The target is GCM10007047_12770, a UPF0235 protein from Cerasicoccus arenae. Its site is a patch of helices and loops where lysines and glutamates surround exposed backbone, and the binder is a nanobody of 123 residues.

Target sequence: MALMIRIFASPKASRTEIAGWQEDTLKVRIAAPPVDGQANTELVKFLAKHLGLPKRAVTIVSGEGGRRKVIAVEEMSTTELMAKLPPR

Starting nanobody: QVQLVETGGGLVQAGGSLRLSCVASGGTFSIYRAGWFRQAPGKERDFVAGIRWEDGETYYQDSVKGRFTISRDNAKNTVYLQMNSLKPEDTAVYYCKAAIRLDPEDDDLELVWGRGTLVTVSS

Computed backbone of the complex, before any changes:
């Protein structure tokens, strides 16, 4: 079963990085413009590498066109996922 | 095809120590991350410890912090788990997992699992 993460994505950043939590939403800065799916591609690539997963295990399931997104993460338990994300 | 082979499991008394090894081999690849997972009887497989290959940054499940140490030998494509102060609750099959790159031109990763090695901690 997939784990769901709420993301607030901020494109056009100087580097792609996790910026911490705001309530239940993980803030992520994206080093890509928000055009032609480039920010979404960078977000998925970054999260997959950050978590050590194939890209296919990380998918945007909601919010493809907006800054607020829901990401499904497969092949990872809650314990592992939380160990690799900042504390809340 | 890349294979992971764990060794070092066995029977040990509570308070004792074991060192697990996991060797990755088979073809051309590089390791991006490696880790140890365990599955106790009647439970789901769960994360124990992980290491980022590039810089050696480590991550641990809370229940093993201070007792278990993950490390790697880059030249041997080997990841280790030193398990100290073992408790009966640590009894499980321990699995090695690696996220690897097969093609340096491709950023995508493949996941590979070992077959597991049994650790039994008696009281």
């Amino acid at each position: 079963m997939a784990l769901m993460i709420r993301i607030f994505a901020s494109p056009k950043a100087s580097r792609t990085e996790i910026a911490g939590w705001q309530e239940d939403t993980l803030k992520v800065r994206i080093a890509a413009p928000p055009v032609d799916g480039q920010a979404n591609t960078e977000l998925v690539k970054f999260l997959a590498k950050h978590l050590g997963l194939p890209k296919r295990a990380v998918t945007i399931v909601s919010g493809e066109g907006g800054r607020r997104k829901v990401i499904a993460v497969e092949e990872m338990s809650t314990t592992e996922l939380m160990a690799k994300l900042p504390p809340r | 095809q890349v294979q992971l082979v764990e060794t070092g499991g066995g029977l040990v008394q509570a308070g004792g120590s074991l060192r697990l090894s996991c060797v990755a081999s088979g073809g051309t690849f590089s390791i991006y991350r490696a880790g140890w997972f365990r599955q106790a009887p009647g439970k789901e497989r769960d994360f124990v410890a992980g290491i980022r290959w590039e810089d050696g940054e480590t991550y641990y499940q809370d229940s093993v912090k201070g007792r278990f140490t993950i490390s790697r030998d880059n030249a041997k494509n080997t990841v280790y788990l030193q398990m100290n102060s073992l408790k009966p609750e640590d009894t499980a099959v321990y699995y090695c997992k690696a996220a690897i790159r097969l093609d340096p031109e491709d950023d995508d990763l493949e996941l590979v699992w070992g077959r597991g090695t049994l650790v039994t901690v008696s009281s």

Every structure and binding effect here is computed, and none is measured. Numbering runs sequentially along each chain, with no antibody scheme.

At the start, the nanobody's CDR1 and CDR3 loops cover the target from Lys45 to Lys55, while its framework meets the helix carrying target Glu80. Each candidate is built from, and compared with, the best design so far, called the template.

Does D108I+L109F make this binder stickier to the target? No, it is predicted to be far less sticky. In the template's CDR3, Asp108 hydrogen-bonds to the backbone of target Lys55, and Leu109 rests on target Gly52 and Leu53. Isoleucine's side chain cannot make that bond and phenylalanine may be too bulky, but the candidate has no reliable placement to confirm either idea.

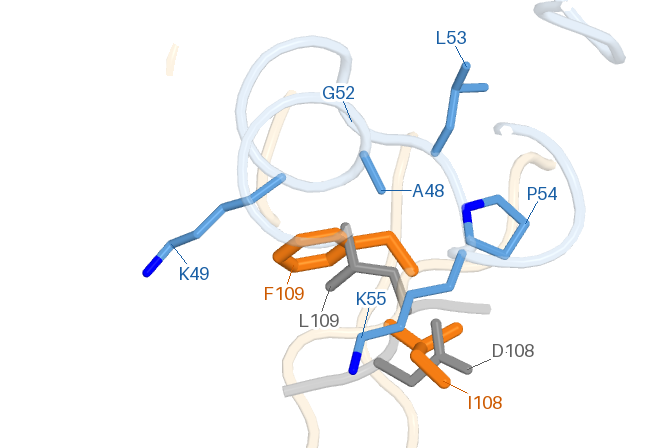
D108I+L109F beside target Gly52, Leu53 and Lys55, with old side chains gray, new ones orange and target residues blue. These views use one predicted model apiece and draw its polar contacts as dashes; the description keeps to bonds found in a majority of the models.

Does D108T+L111N do anything to binding at all? Yes, it greatly weakens predicted binding, leaving no convincing complex. Threonine removes a negative charge beside target Lys55, while asparagine puts a polar group where CDR3's Leu111 lies against target Pro54 and Glu75. Either replacement could be responsible.

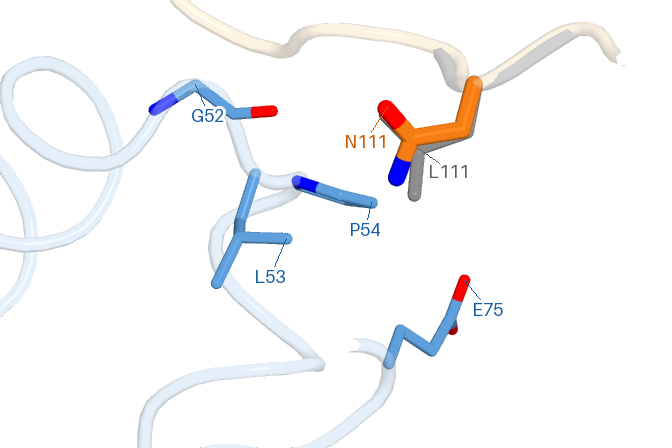
Overlay of L111N near target Pro54 and Glu75.

What is the verdict on K97Y+D107E: tighter, looser, or the same? Far looser, by prediction, with no dependable binding position. These CDR3 residues form salt bridges in the template, Lys97 to target Glu80 and Asp107 to target Lys45. Tyrosine drops one charge and glutamate extends the other, and their effects cannot be separated.

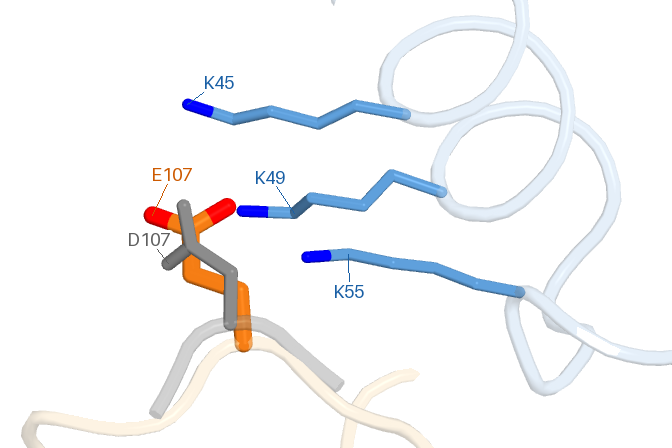
Overlay of D107E near target Lys45, Lys49 and Lys55.

Is binding enhanced by K97H? Yes, modelled binding is enhanced, and this becomes the template. His97 gives up the salt bridge to target Glu80 and makes no lasting contact. CDR1's Arg33 takes over that bridge and trades its hydrogen bond to the target backbone at His50 for bonds at Leu51 and Gly52. This rearrangement may outweigh the packing that framework Phe37 and Phe47 lose on target Glu80 and Ala83, respectively.

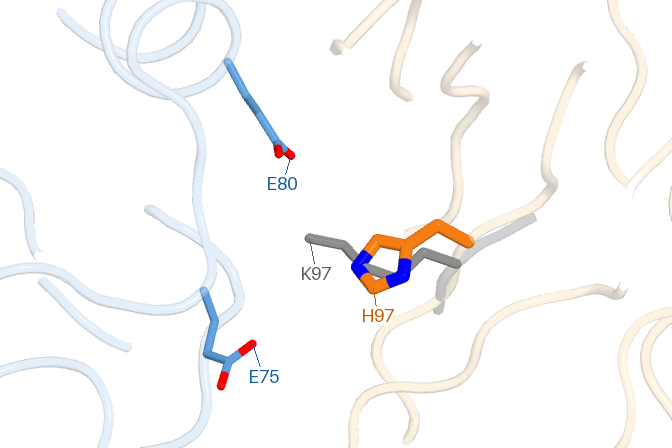
K97H with target Glu75 and Glu80.

Could Y32S+R33T cost the binder some of its grip? Yes, the predicted grip loosens sharply, and the binder's placement becomes uncertain. In CDR1, Tyr32 hydrogen-bonds to the backbone of target Lys49, while Arg33 supplies the bridge to target Glu80. The shorter side chains probably cannot reach those partners.

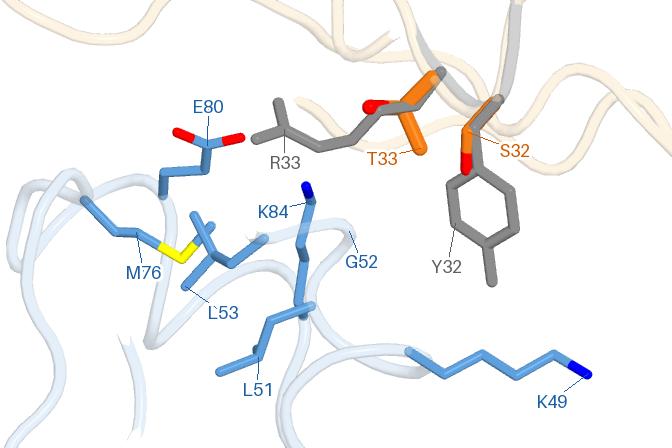
Overlay of Y32S+R33T near target Lys49, Gly52 and Glu80.

Does Y32H+R33E make this a better binder? Yes, the prediction is better, and both replacements carry forward. His32 keeps the backbone bond to target Lys49. Arg33 sits near the like charge of target Lys84, whereas Glu33 forms a salt bridge with it, at the price of arginine's backbone bonds and of facing acidic target Glu80. Binder Arg52 also gains a bond to the backbone of target His50, and binder Phe47 and Ala99 gain packing. The charge reversal plausibly helps, though it is not tested alone.

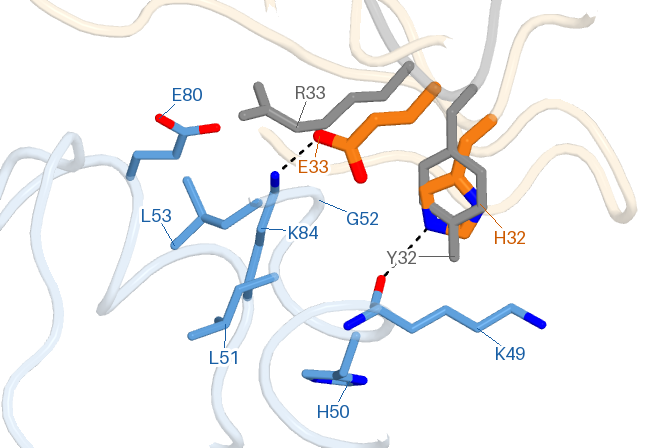
Y32H+R33E with target Lys49, Glu80 and Lys84.

Does L109H make the nanobody stickier? No, it is computed to be far less sticky, with no trustworthy bound structure. This lone replacement suggests that the surface at target Gly52 and Leu53 suits a nonpolar side chain much better than a polar ring.

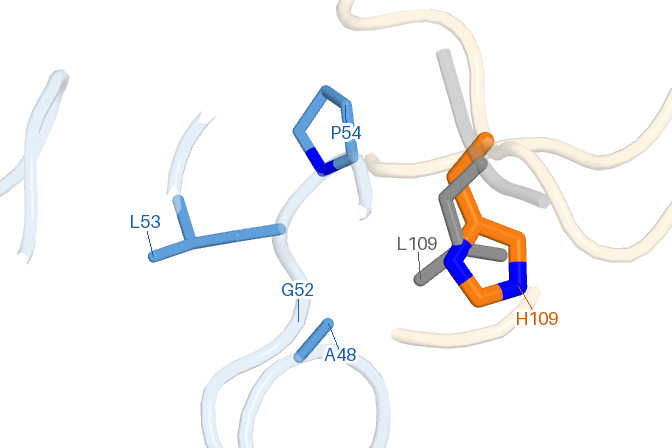
Overlay of L109H near target Gly52, Leu53 and Pro54.

Does Y59W+D108E affect binding at all? Yes, predicted binding is much weaker, and no clear arrangement emerges. CDR2's Tyr59 lies on target Ala83 and Lys84, and CDR3's Asp108 bonds to the backbone of target Lys55. Both replacements keep similar chemistry but add size, so at least one position may have little spare room.

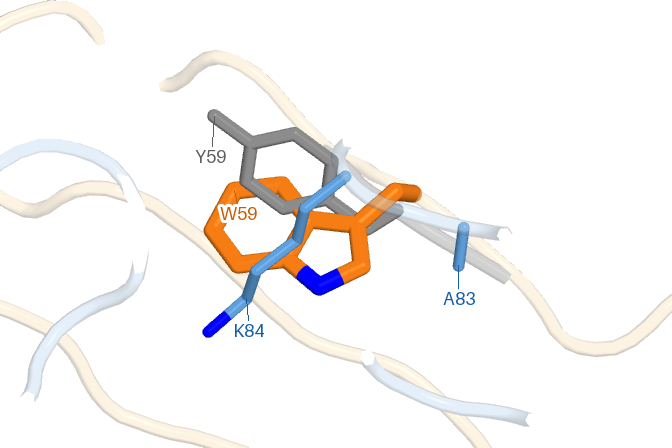
Overlay of Y59W near target Ala83 and Lys84.

Is binding with R52W+E57S tighter, looser, or the same? Much looser in the model. In CDR2, Arg52 bonds to the backbone of target His50, while Glu57 has no stable partner. The candidate binds in a different arrangement, with Trp52 against target Met4, Ile5, Arg6 and Val70, and Ser57 grazing Arg6. That new packing apparently cannot make up for the original interface.

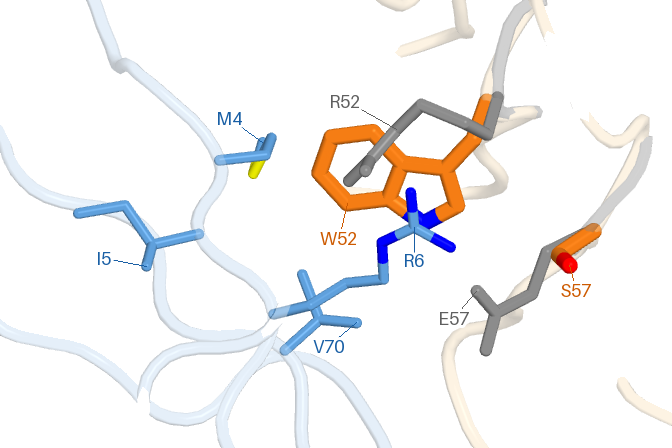
Overlay of R52W+E57S with target Met4, Ile5, Arg6 and Val70.

Is binding enhanced by A34M+H97K? Yes, predicted binding improves, and this becomes the template. Restored Lys97 bridges to target Glu80, and framework Phe37 again touches that glutamate. Binder Asp107 swaps a bridge with target Lys55 for one with Lys49. Why would lysine help now, when removing it helped before? Perhaps because Arg33 is no longer there to pair with target Glu80. CDR1's Met34, like the alanine before it, has no steady hold on the target, but it could contribute indirectly.

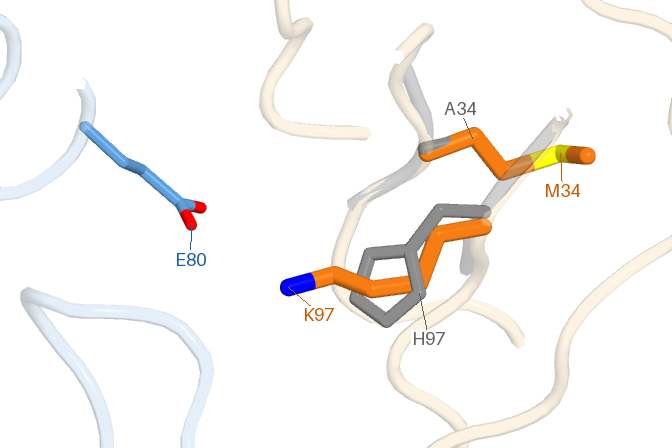
A34M+H97K with target Glu80.

Could L109E+L111Y cost the binder some grip? Yes, the modelled grip loosens greatly. Tyr111 keeps the packing on target Pro54 and Glu75 and adds a hydrogen bond to the latter, but Glu109 only brushes the target. The bridges from binder Lys97 to target Glu80 and binder Asp107 to target Lys49 also vanish. A charge in Leu109's nonpolar spot is a plausible cause, in keeping with L109H.

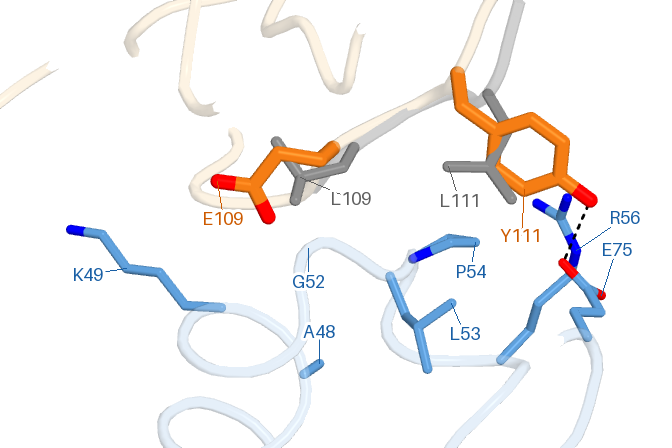
L109E+L111Y with target Leu53, Pro54 and Glu75.

Does L109V make a better binder? No, it is predicted to be about the same, so the template stays. Valine sits against target Leu53 and Pro54 instead of Gly52 and Leu53, and binder Asp107 loses its bridge to target Lys49. A smaller aliphatic side chain seems acceptable here.

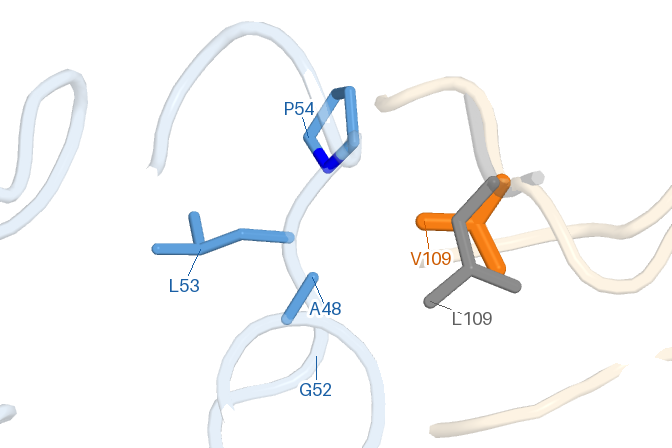
L109V with target Gly52, Leu53 and Pro54.

Does E110D make this binder stickier? No, it is expected to be about equally sticky, and it is not kept. CDR3's Glu110 only skims target Arg56, and the shorter aspartate has no regular partner, so there is probably little to lose. Binder Leu111 also slips off target Glu75 at no evident cost.

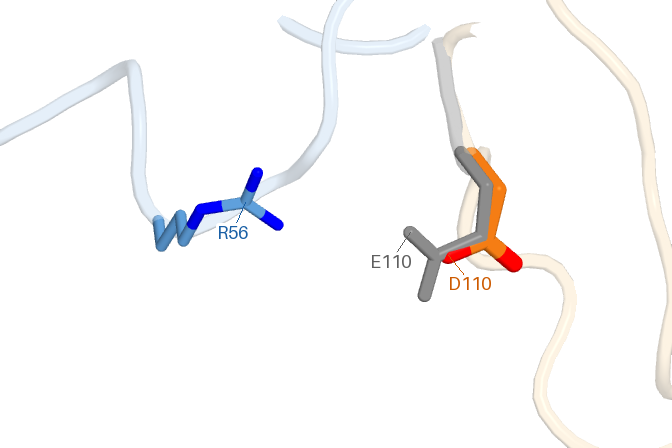
E110D with target Arg56.

Does R52Y+D107W do anything to binding? Yes, it weakens computed binding severely. The replacements remove Arg52's bond to target His50 and Asp107's bridges to target Lys45 and Lys49. The binder settles differently, with Tyr52 on target Gly63 and Arg68 and Trp107 on target Arg6. Losing those polar anchors may explain the move.

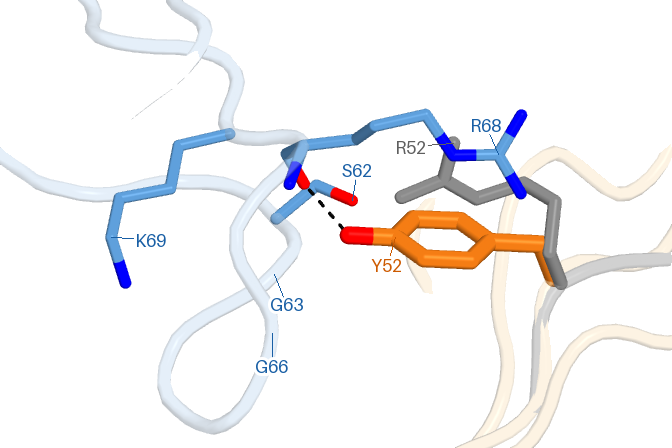
Overlay of R52Y with target Gly63 and Arg68.

What is the verdict on R52Y+A99Y: tighter, looser, or the same? Far looser, as predicted, with no well-defined complex. Besides giving up Arg52, this candidate puts a large ring where CDR3's small Ala99 meets target Gly52. Crowding is plausible, but neither replacement is isolated.

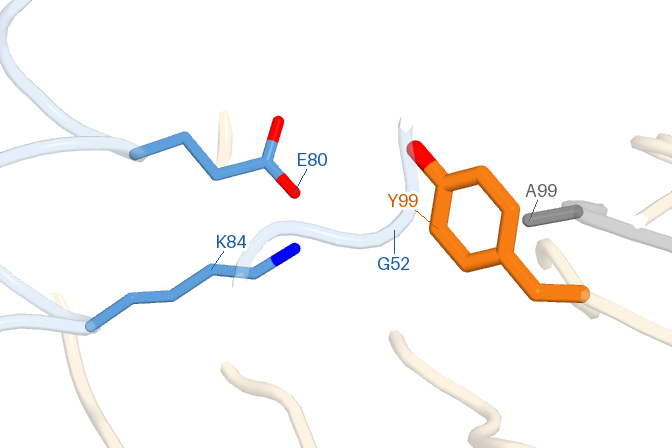
A99Y with target Gly52, Glu80 and Lys84.

Is binding enhanced by E33S+L111M? No, predicted binding is diminished. Met111 preserves leucine's contacts with target Pro54 and Glu75, but Ser33 loses the bridge to target Lys84 and scarcely reaches target Gly52. Binder Asp107 also lets go of target Lys49. The missing charge pairs are a likely explanation.

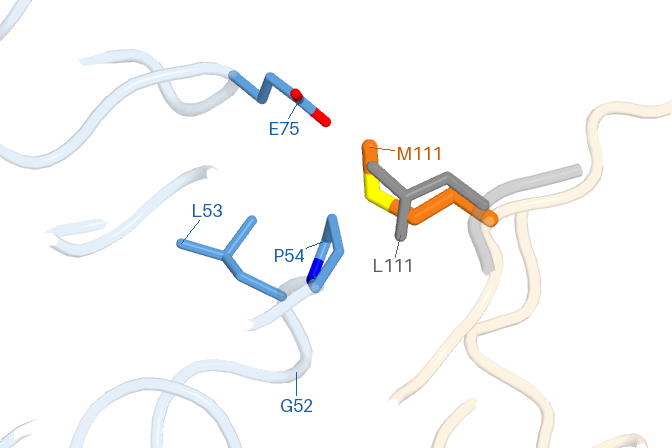
L111M with target Pro54 and Glu75.

The best design overall is Y32H+R33E+A34M, with position 97 back to its original lysine. It is predicted to bind far better than the starting nanobody, and its interface is modelled with confidence.

Final sequence: QVQLVETGGGLVQAGGSLRLSCVASGGTFSIHEMGWFRQAPGKERDFVAGIRWEDGETYYQDSVKGRFTISRDNAKNTVYLQMNSLKPEDTAVYYCKAAIRLDPEDDDLELVWGRGTLVTVSS

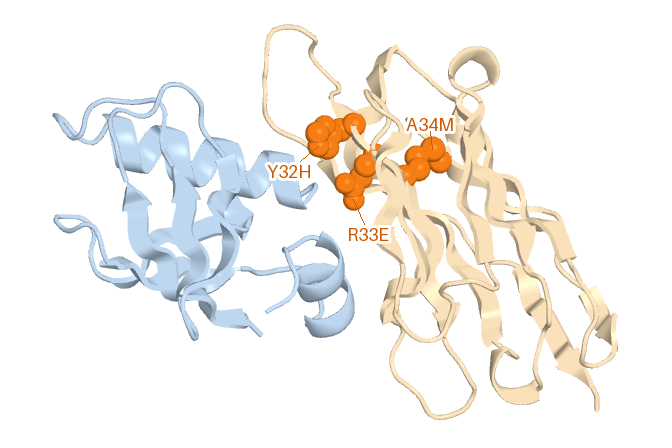
The final complex, with the target pale blue, the binder pale orange and the side chains of Y32H+R33E+A34M as orange spheres.

What does this target want from a binder? The predictions favor matched charges: binder Glu33 for target Lys84, Lys97 for target Glu80, and Asp107 for target Lys45 and Lys49. Positions 33 and 97 seem best chosen together. They also favor side chains that hydrogen-bond to the target's backbone, as His32, Arg52 and Asp108 do.

Over the target's Gly52 to Pro54 loop, the favored binder residues are aliphatic: Ala99, leucine or valine at 109, and Leu111. Binder Phe37, Phe47, Tyr59 and Gln61 cover the target helix from Thr79 to Lys84, while binder Asp46 bonds to target Ser77 and Thr79.

The predictions argue against a polar residue at binder position 109. On the weaker evidence of paired replacements, they also discourage short side chains at 32 and 33, aromatic rings at 52, 99 and 107, and replacing Asp108.